The target is Nucleotide modification associated domain 1.

Target sequence: MIDKYKIHNEICLNLHQTYVAKNTDYGDSFAKTRSEFPEAILIRLSDKFERIKSLYRKSDRQVKDESIEDTLLDLANYAIMEVVERRAMKRSDANDEPQHVSLPIQAKYTDNDEYPYR

Starting minibinder sequence: MSLSKKEKKKLKKELKKAKKEKQAQYKEFKKRVKKKGSKSKPVQDLIDEMDRTIKDLEDQIKEL

Structure prediction before any mutation:
């Protein structure tokens, strides 16, 4: 029996550990770049997607599969990091309020964040 | 496994379109970096990744 919930949890834990290690070693470099160039996240995500399309064209199955997984995880981590920055800004704006009960966030989409790029 | 002549022509056209779009996107970003005078290593690393993306597209086109 394949436990997909366990697999998903292991991937998320690994992404978290990688993020913590890199952010500790290199300062808050994602946030710094984001602050100077709000469009950088779109460039990062679209470049990862271009790489995925390139890998789907390759014929060597083993190299292709390992590279696709690595690139998908990079794309996912950049997406998560952008959400982290957006939530951190909202919590800072809330000033000393108790931990917001909306964590973990359910999959409810909202386009009404008035300052997603600031 | 090889692609047919028709499939290679279609893919080449798609790759050239992608390269042109990415070059335009990168040109605008690099212009803003120059205007702001940013010298940060994370921004320079992003520019280096952009150059590698263009080279990968060029290499794929060349192999067709």
């Amino acid at each position: 029996m394949i436990d997909k919930y366990k697999i998903h949890n292991e991937i998320c834990l690994n992404l978290h550990q990688t993020y913590v290690a890199k952010n500790t070693d290199y300062g808050d470099s994602f946030a710094k770049t984001r602050s100077e160039f709000p469009e950088a996240i779109l460039i990062r995500l679209s470049d990862k997607f271009e790489r995925i399309k390139s890998l789907y064209r390759k014929s060597d199955r083993q190299v292709k599969d390992e590279s696709i997984e690595d690139t998908l995880l990079d794309l996912a981590n950049y997406a998560i990091m952008e959400v982290v920055e957006r939530r951190a800004m909202k919590r800072s704006d809330a000033n000393d309020e108790p931990q917001h009960v909306s964590l973990p966030i359910q999959a409810k989409y909202t386009d009404n964040d008035e300052y997603p790029y600031r | 496994m090889s692609l047919s002549k028709k499939e290679k022509k279609k893919l080449k056209k798609e790759l050239k379109k992608a390269k042109k779009e990415k070059q335009a996107q990168y040109k605008e970003f690099k212009k803003r970096v120059k205007k702001k005078g940013s010298k940060s290593k994370p921004v320079q690393d992003l520019i280096d990744e952009m150059d590698r993306t263009i080279k990968d597209l060029e290499d794929q086109i060349k192999e067709l």

Every structure and every change in binding described here comes from computation, with nothing measured experimentally.

Problem. What does p.Asp56Ser, in the binder's second helix, do to the starting design?

Solution. It is predicted to be tolerated. Asp56 hydrogen-bonds to target Ser54, which the shorter serine only grazes, so that bond appears dispensable on its own. The starting design remains the current lead.

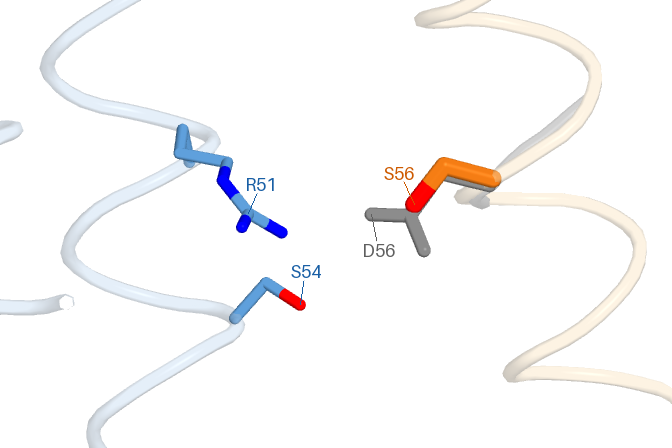
The p.Asp56Ser site, with the old side chain in gray, the new one in orange and target Arg51 and Ser54 in blue. Dashes in these pictures mark polar contacts in a single prediction; the text goes by what most predictions agree on, which may be fewer bonds.

Problem. How does the binder fare with p.Phe29Gln, in its first helix?

Solution. The modelled interface deteriorates sharply, and the mutant is dropped. Phe29 rests against target Phe37, Glu39 and Ile43, whereas with glutamine the binder cannot be placed reliably on the target. A polar amide is probably a poor replacement for an aromatic ring on this largely hydrophobic patch.

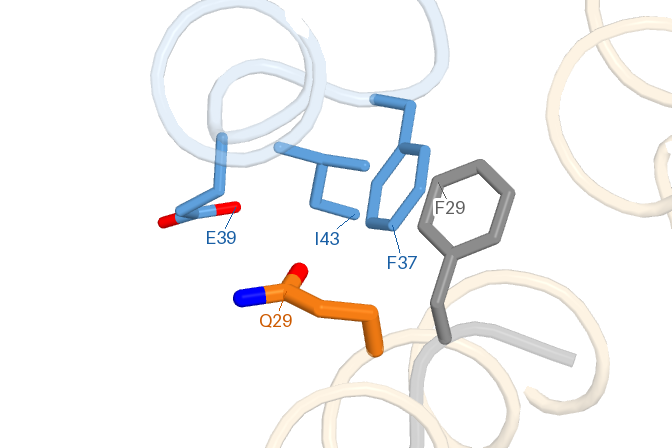
The substitution p.Phe29Gln beside target Phe37, Glu39 and Ile43.

Problem. What follows from p.Lys12Arg, early in the first helix?

Solution. Predicted binding is essentially unchanged, and the current lead stays. Both side chains are positive and neither keeps a steady hold on the target, which likely explains the indifference.

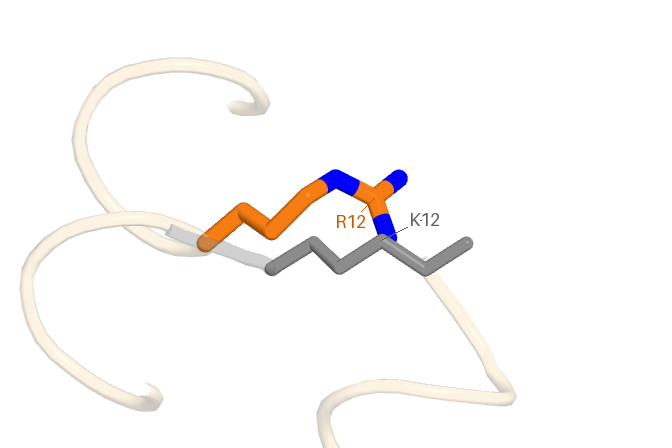
The p.Lys12Arg site, with no target residue near enough to draw.

Problem. What is the effect of placing a charge in the second helix with p.Leu57Arg?

Solution. The mutant is expected to be a weaker binder and is set aside. Binder Leu57 lies against target Glu50, and arginine turns that contact into a salt bridge, while binder Val43 gains contact with target Thr33. However, binder Asp56 loses its hydrogen bond to target Ser54, and binder Gln60 loses both its packing there and its hydrogen bond to target Arg57. These losses may outweigh the new charge pair.

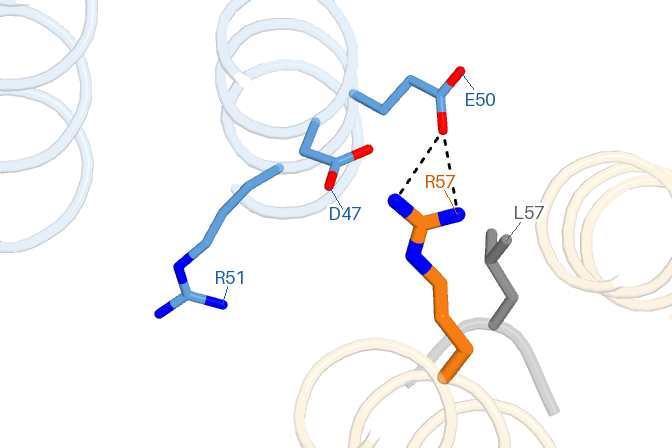
The substitution p.Leu57Arg with target Asp47, Glu50 and Arg51.

Problem. How does the design respond to p.Leu46Pro, in the second helix?

Solution. This is predicted to be severely damaging, so leucine stays. Leu46 sits against target Ala40 and Arg44, but the proline mutant yields no trustworthy bound arrangement. Proline lacks the backbone amide hydrogen that a helix uses, so it probably distorts the helix as well as removing leucine's packing.

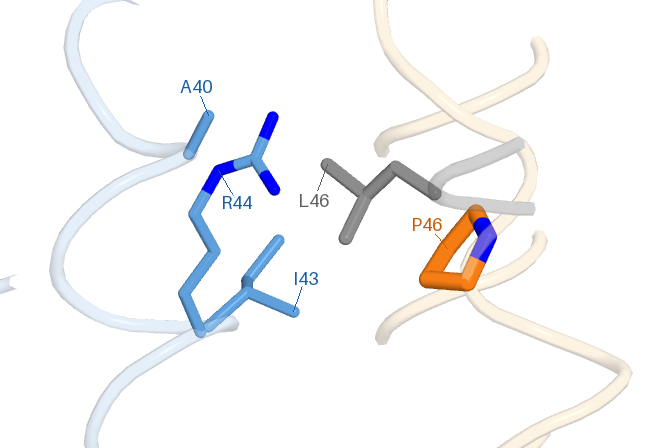
The p.Leu46Pro mutant laid onto the earlier design's pose, with target Ala40, Ile43 and Arg44.

Problem. What happens with p.Arg32Val, late in the first helix?

Solution. A much weaker binder is expected, and the substitution is discarded. Arg32 leans on target Phe37 and forms a salt bridge with target Glu39. Valine still touches the ring but cannot pair with the acid, and binder Phe29 also loses contact with that glutamate. Hydrophobic contact alone seems insufficient here.

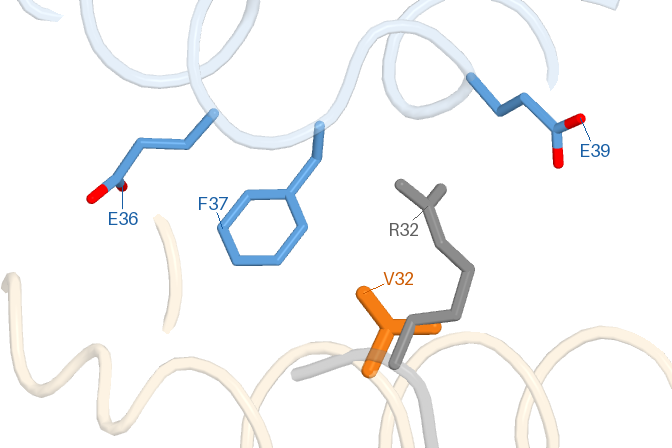
The substitution p.Arg32Val near target Glu36, Phe37 and Glu39.

Problem. How does an aromatic residue at the same position, p.Arg32Tyr, compare with the current lead?

Solution. The modelled interface deteriorates greatly, and arginine is retained. Tyrosine also keeps contact with target Phe37, while target Glu39 loses both the salt bridge and its contact with binder Phe29. Since a small and a large neutral residue fare alike, the positive charge is probably what is missed.

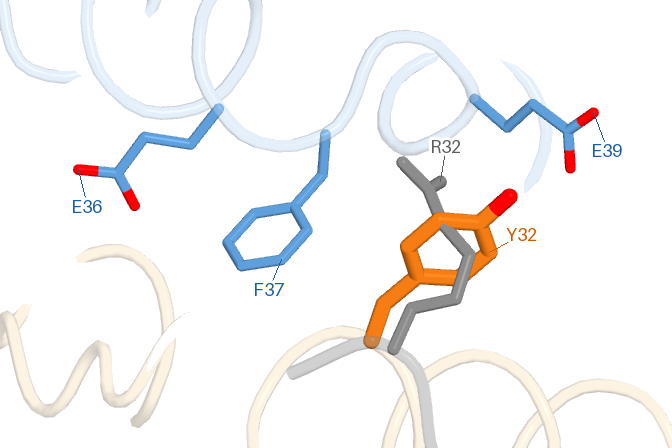
The substitution p.Arg32Tyr near target Glu36, Phe37 and Glu39.

Problem. What comes of reversing a charge in the second helix with p.Asp56Lys?

Solution. It is predicted to be damaging and is not kept. Aspartate's hydrogen bond to target Ser54 gives way to a positive charge near target Arg51. Binder Gln60 also stops packing against target Ser54, although binder Val43 reaches target Thr33. Because serine is tolerated here, repulsion is a likelier cause than the missing bond alone.

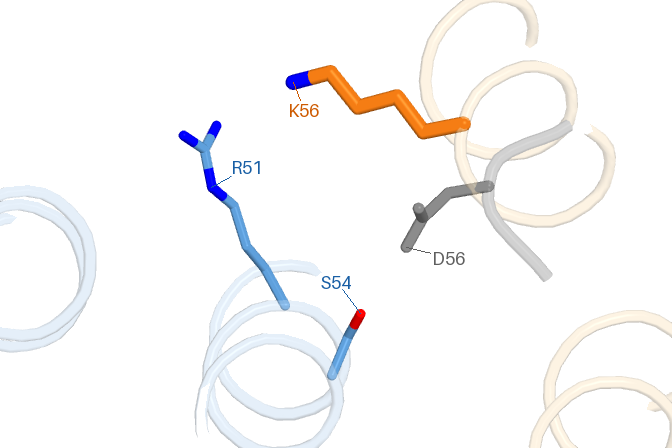
The p.Asp56Lys site with target Arg51 and Ser54.

Problem. Does p.Leu15His, in the first helix, alter predicted binding?

Solution. Yes, the mutant is expected to be a weaker binder, and the current lead stands. Leu15 only brushes target Arg57, whereas histidine packs against it and forms a hydrogen bond, and binder Lys22 gains contact with target Glu50. Yet the hydrogen bonds from binder Gln60 to target Arg57 and from binder Asp56 to target Ser54 disappear. Histidine may engage the arginine at the second helix's expense.

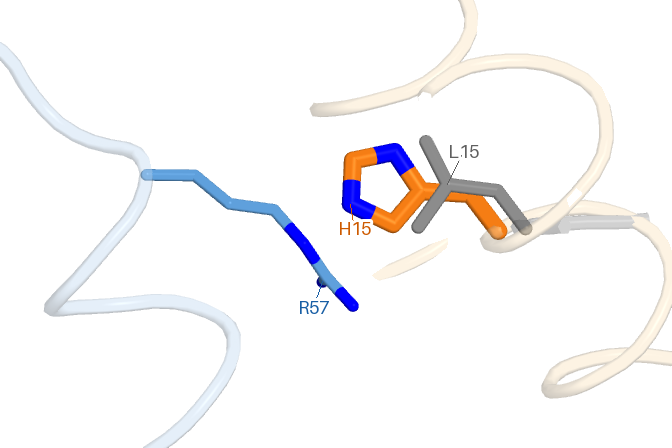
The substitution p.Leu15His beside target Arg57.

Problem. What does shortening a first-helix side chain with p.Gln25Asn do?

Solution. The modelled interface is about as good as before, so the current lead is unchanged. Gln25 rests on target Ile43, which asparagine hardly reaches. Meanwhile, binder Lys22 meets target Glu50, and binder Glu49 comes near the similarly charged target Asp47. These shifts may be minor or may cancel.

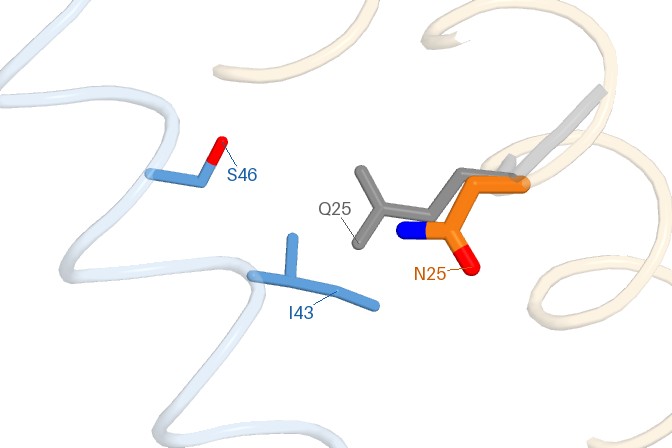
The p.Gln25Asn site with target Ile43 and Ser46.

Problem. How does added bulk in the first helix, p.Ala18Leu, affect the design?

Solution. It is predicted to be tolerated, without a gain that would carry it forward. Alanine makes no lasting contact, while leucine reaches target Glu50. A hydrophobic side chain probably earns little against this charged residue.

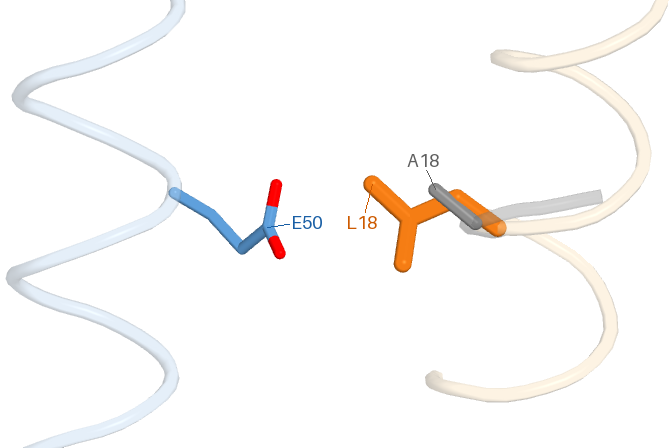
The substitution p.Ala18Leu beside target Glu50.

Problem. What is the result of p.Tyr26Leu, in the first helix?

Solution. The substitution is predicted to be advantageous, and this mutant becomes the current lead. Tyr26 packs against target Asp47 and hydrogen-bonds to it, whereas leucine has no persistent target contact. Instead, binder Thr53 hydrogen-bonds to that aspartate and binder Leu46 gains contact with target Ile43. Removing the bulky ring may let the second helix settle more favorably, even though binder Glu49 brings a like charge near target Asp47.

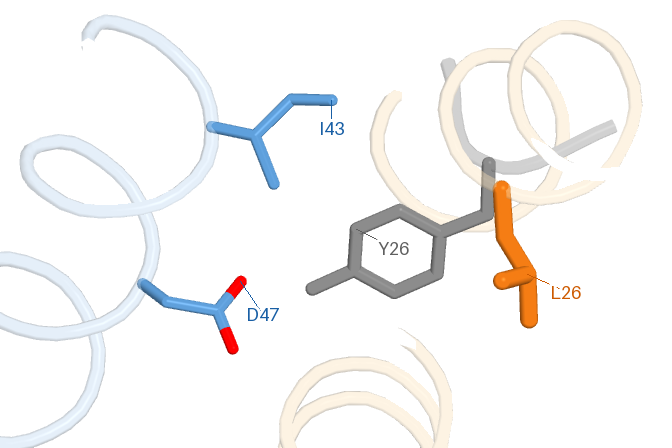
The p.Tyr26Leu site with target Ile43 and Asp47.

Problem. With binder Leu26 in place, what does p.Leu46Ile do in the second helix?

Solution. The modelled interface improves, and the current lead now carries both substitutions. Leucine touches target Ala40, Ile43 and Arg44, while isoleucine keeps only the arginine, and binder Glu49 now packs against target Asp47. These contacts do not readily explain the gain.

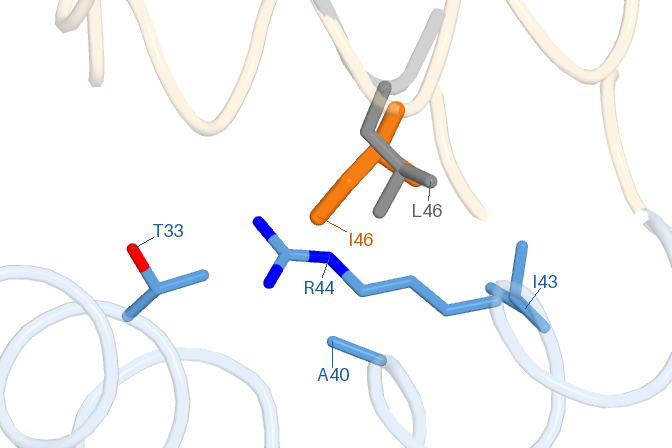
The substitution p.Leu46Ile among target Thr33, Ala40, Ile43 and Arg44.

Problem. How does p.Met50Gln, one helical turn farther along, compare?

Solution. The mutant is expected to bind about as well as the current lead, which keeps methionine. Both side chains lie against target Ile43, suggesting that a polar residue of similar length can supply this contact.

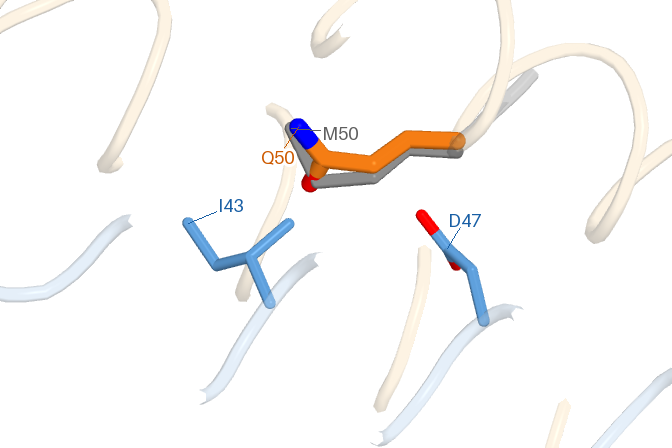
The p.Met50Gln site with target Ile43 and Asp47.

Problem. What happens when the current lead receives p.Phe29Asn, in the first helix?

Solution. The change is predicted to be highly damaging and is rejected. With the ring that covers target Phe37, Glu39 and Ile43 removed, no dependable binding position emerges. As with glutamine, the likely cause is the loss of a large hydrophobic surface.

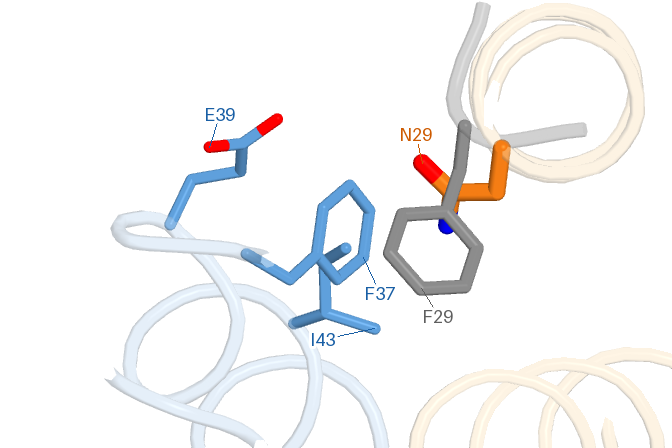
The substitution p.Phe29Asn beside target Phe37, Glu39 and Ile43.

Problem. What does a large ring in the first helix, p.Gln25Trp, do to the design?

Solution. Predicted binding stays about level, and the substitution is not adopted. Glutamine touches target Ile43, while tryptophan spreads across target Leu42, Ile43 and Ser46. Since both shrinking and enlarging this side chain are tolerated, its packing probably contributes little.

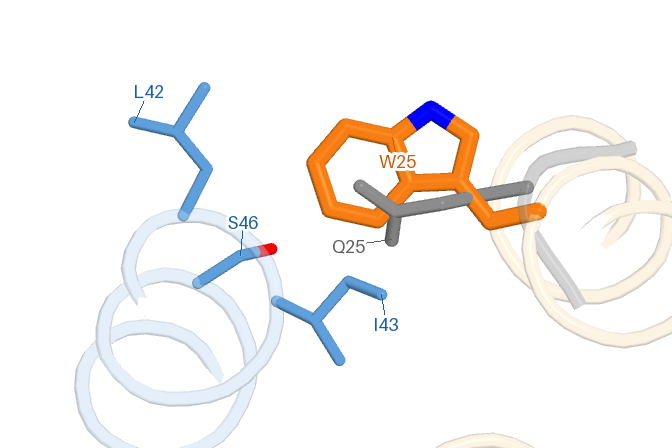
The p.Gln25Trp site with target Leu42, Ile43 and Ser46.

The best design overall carries p.Tyr26Leu and p.Leu46Ile. Its interface is modelled with confidence, and it is expected to be a stronger binder than the starting design.

Final sequence: MSLSKKEKKKLKKELKKAKKEKQAQLKEFKKRVKKKGSKSKPVQDIIDEMDRTIKDLEDQIKEL

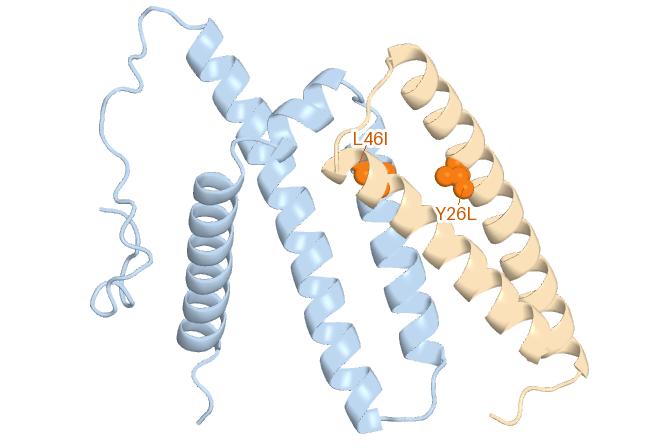
The whole final complex, with the target in pale blue, the binder in pale orange and the side chains from p.Tyr26Leu and p.Leu46Ile as orange spheres.

Against this target, the predictions favor a binder that covers the hydrophobic patch at target Phe37 and Ile43 with phenylalanine at position 29, and pairs with target Glu39 through arginine at position 32. They prefer leucine to tyrosine at binder position 26, leaving binder Thr53 to hydrogen-bond with target Asp47. In that setting they prefer isoleucine at binder position 46, against target Arg44. The contacts of binder Gln60 with target Ser54 and Arg57 also seem worth preserving, while binder positions 12, 18, 25 and 50 accept the alternatives tried.

In the binder, the predictions argue against polar amides at 29, neutral replacements at 32, proline at 46 and positive charge at 56. They also disfavor new contacts that come with the loss of existing hydrogen bonds, as with histidine at 15 or arginine at 57.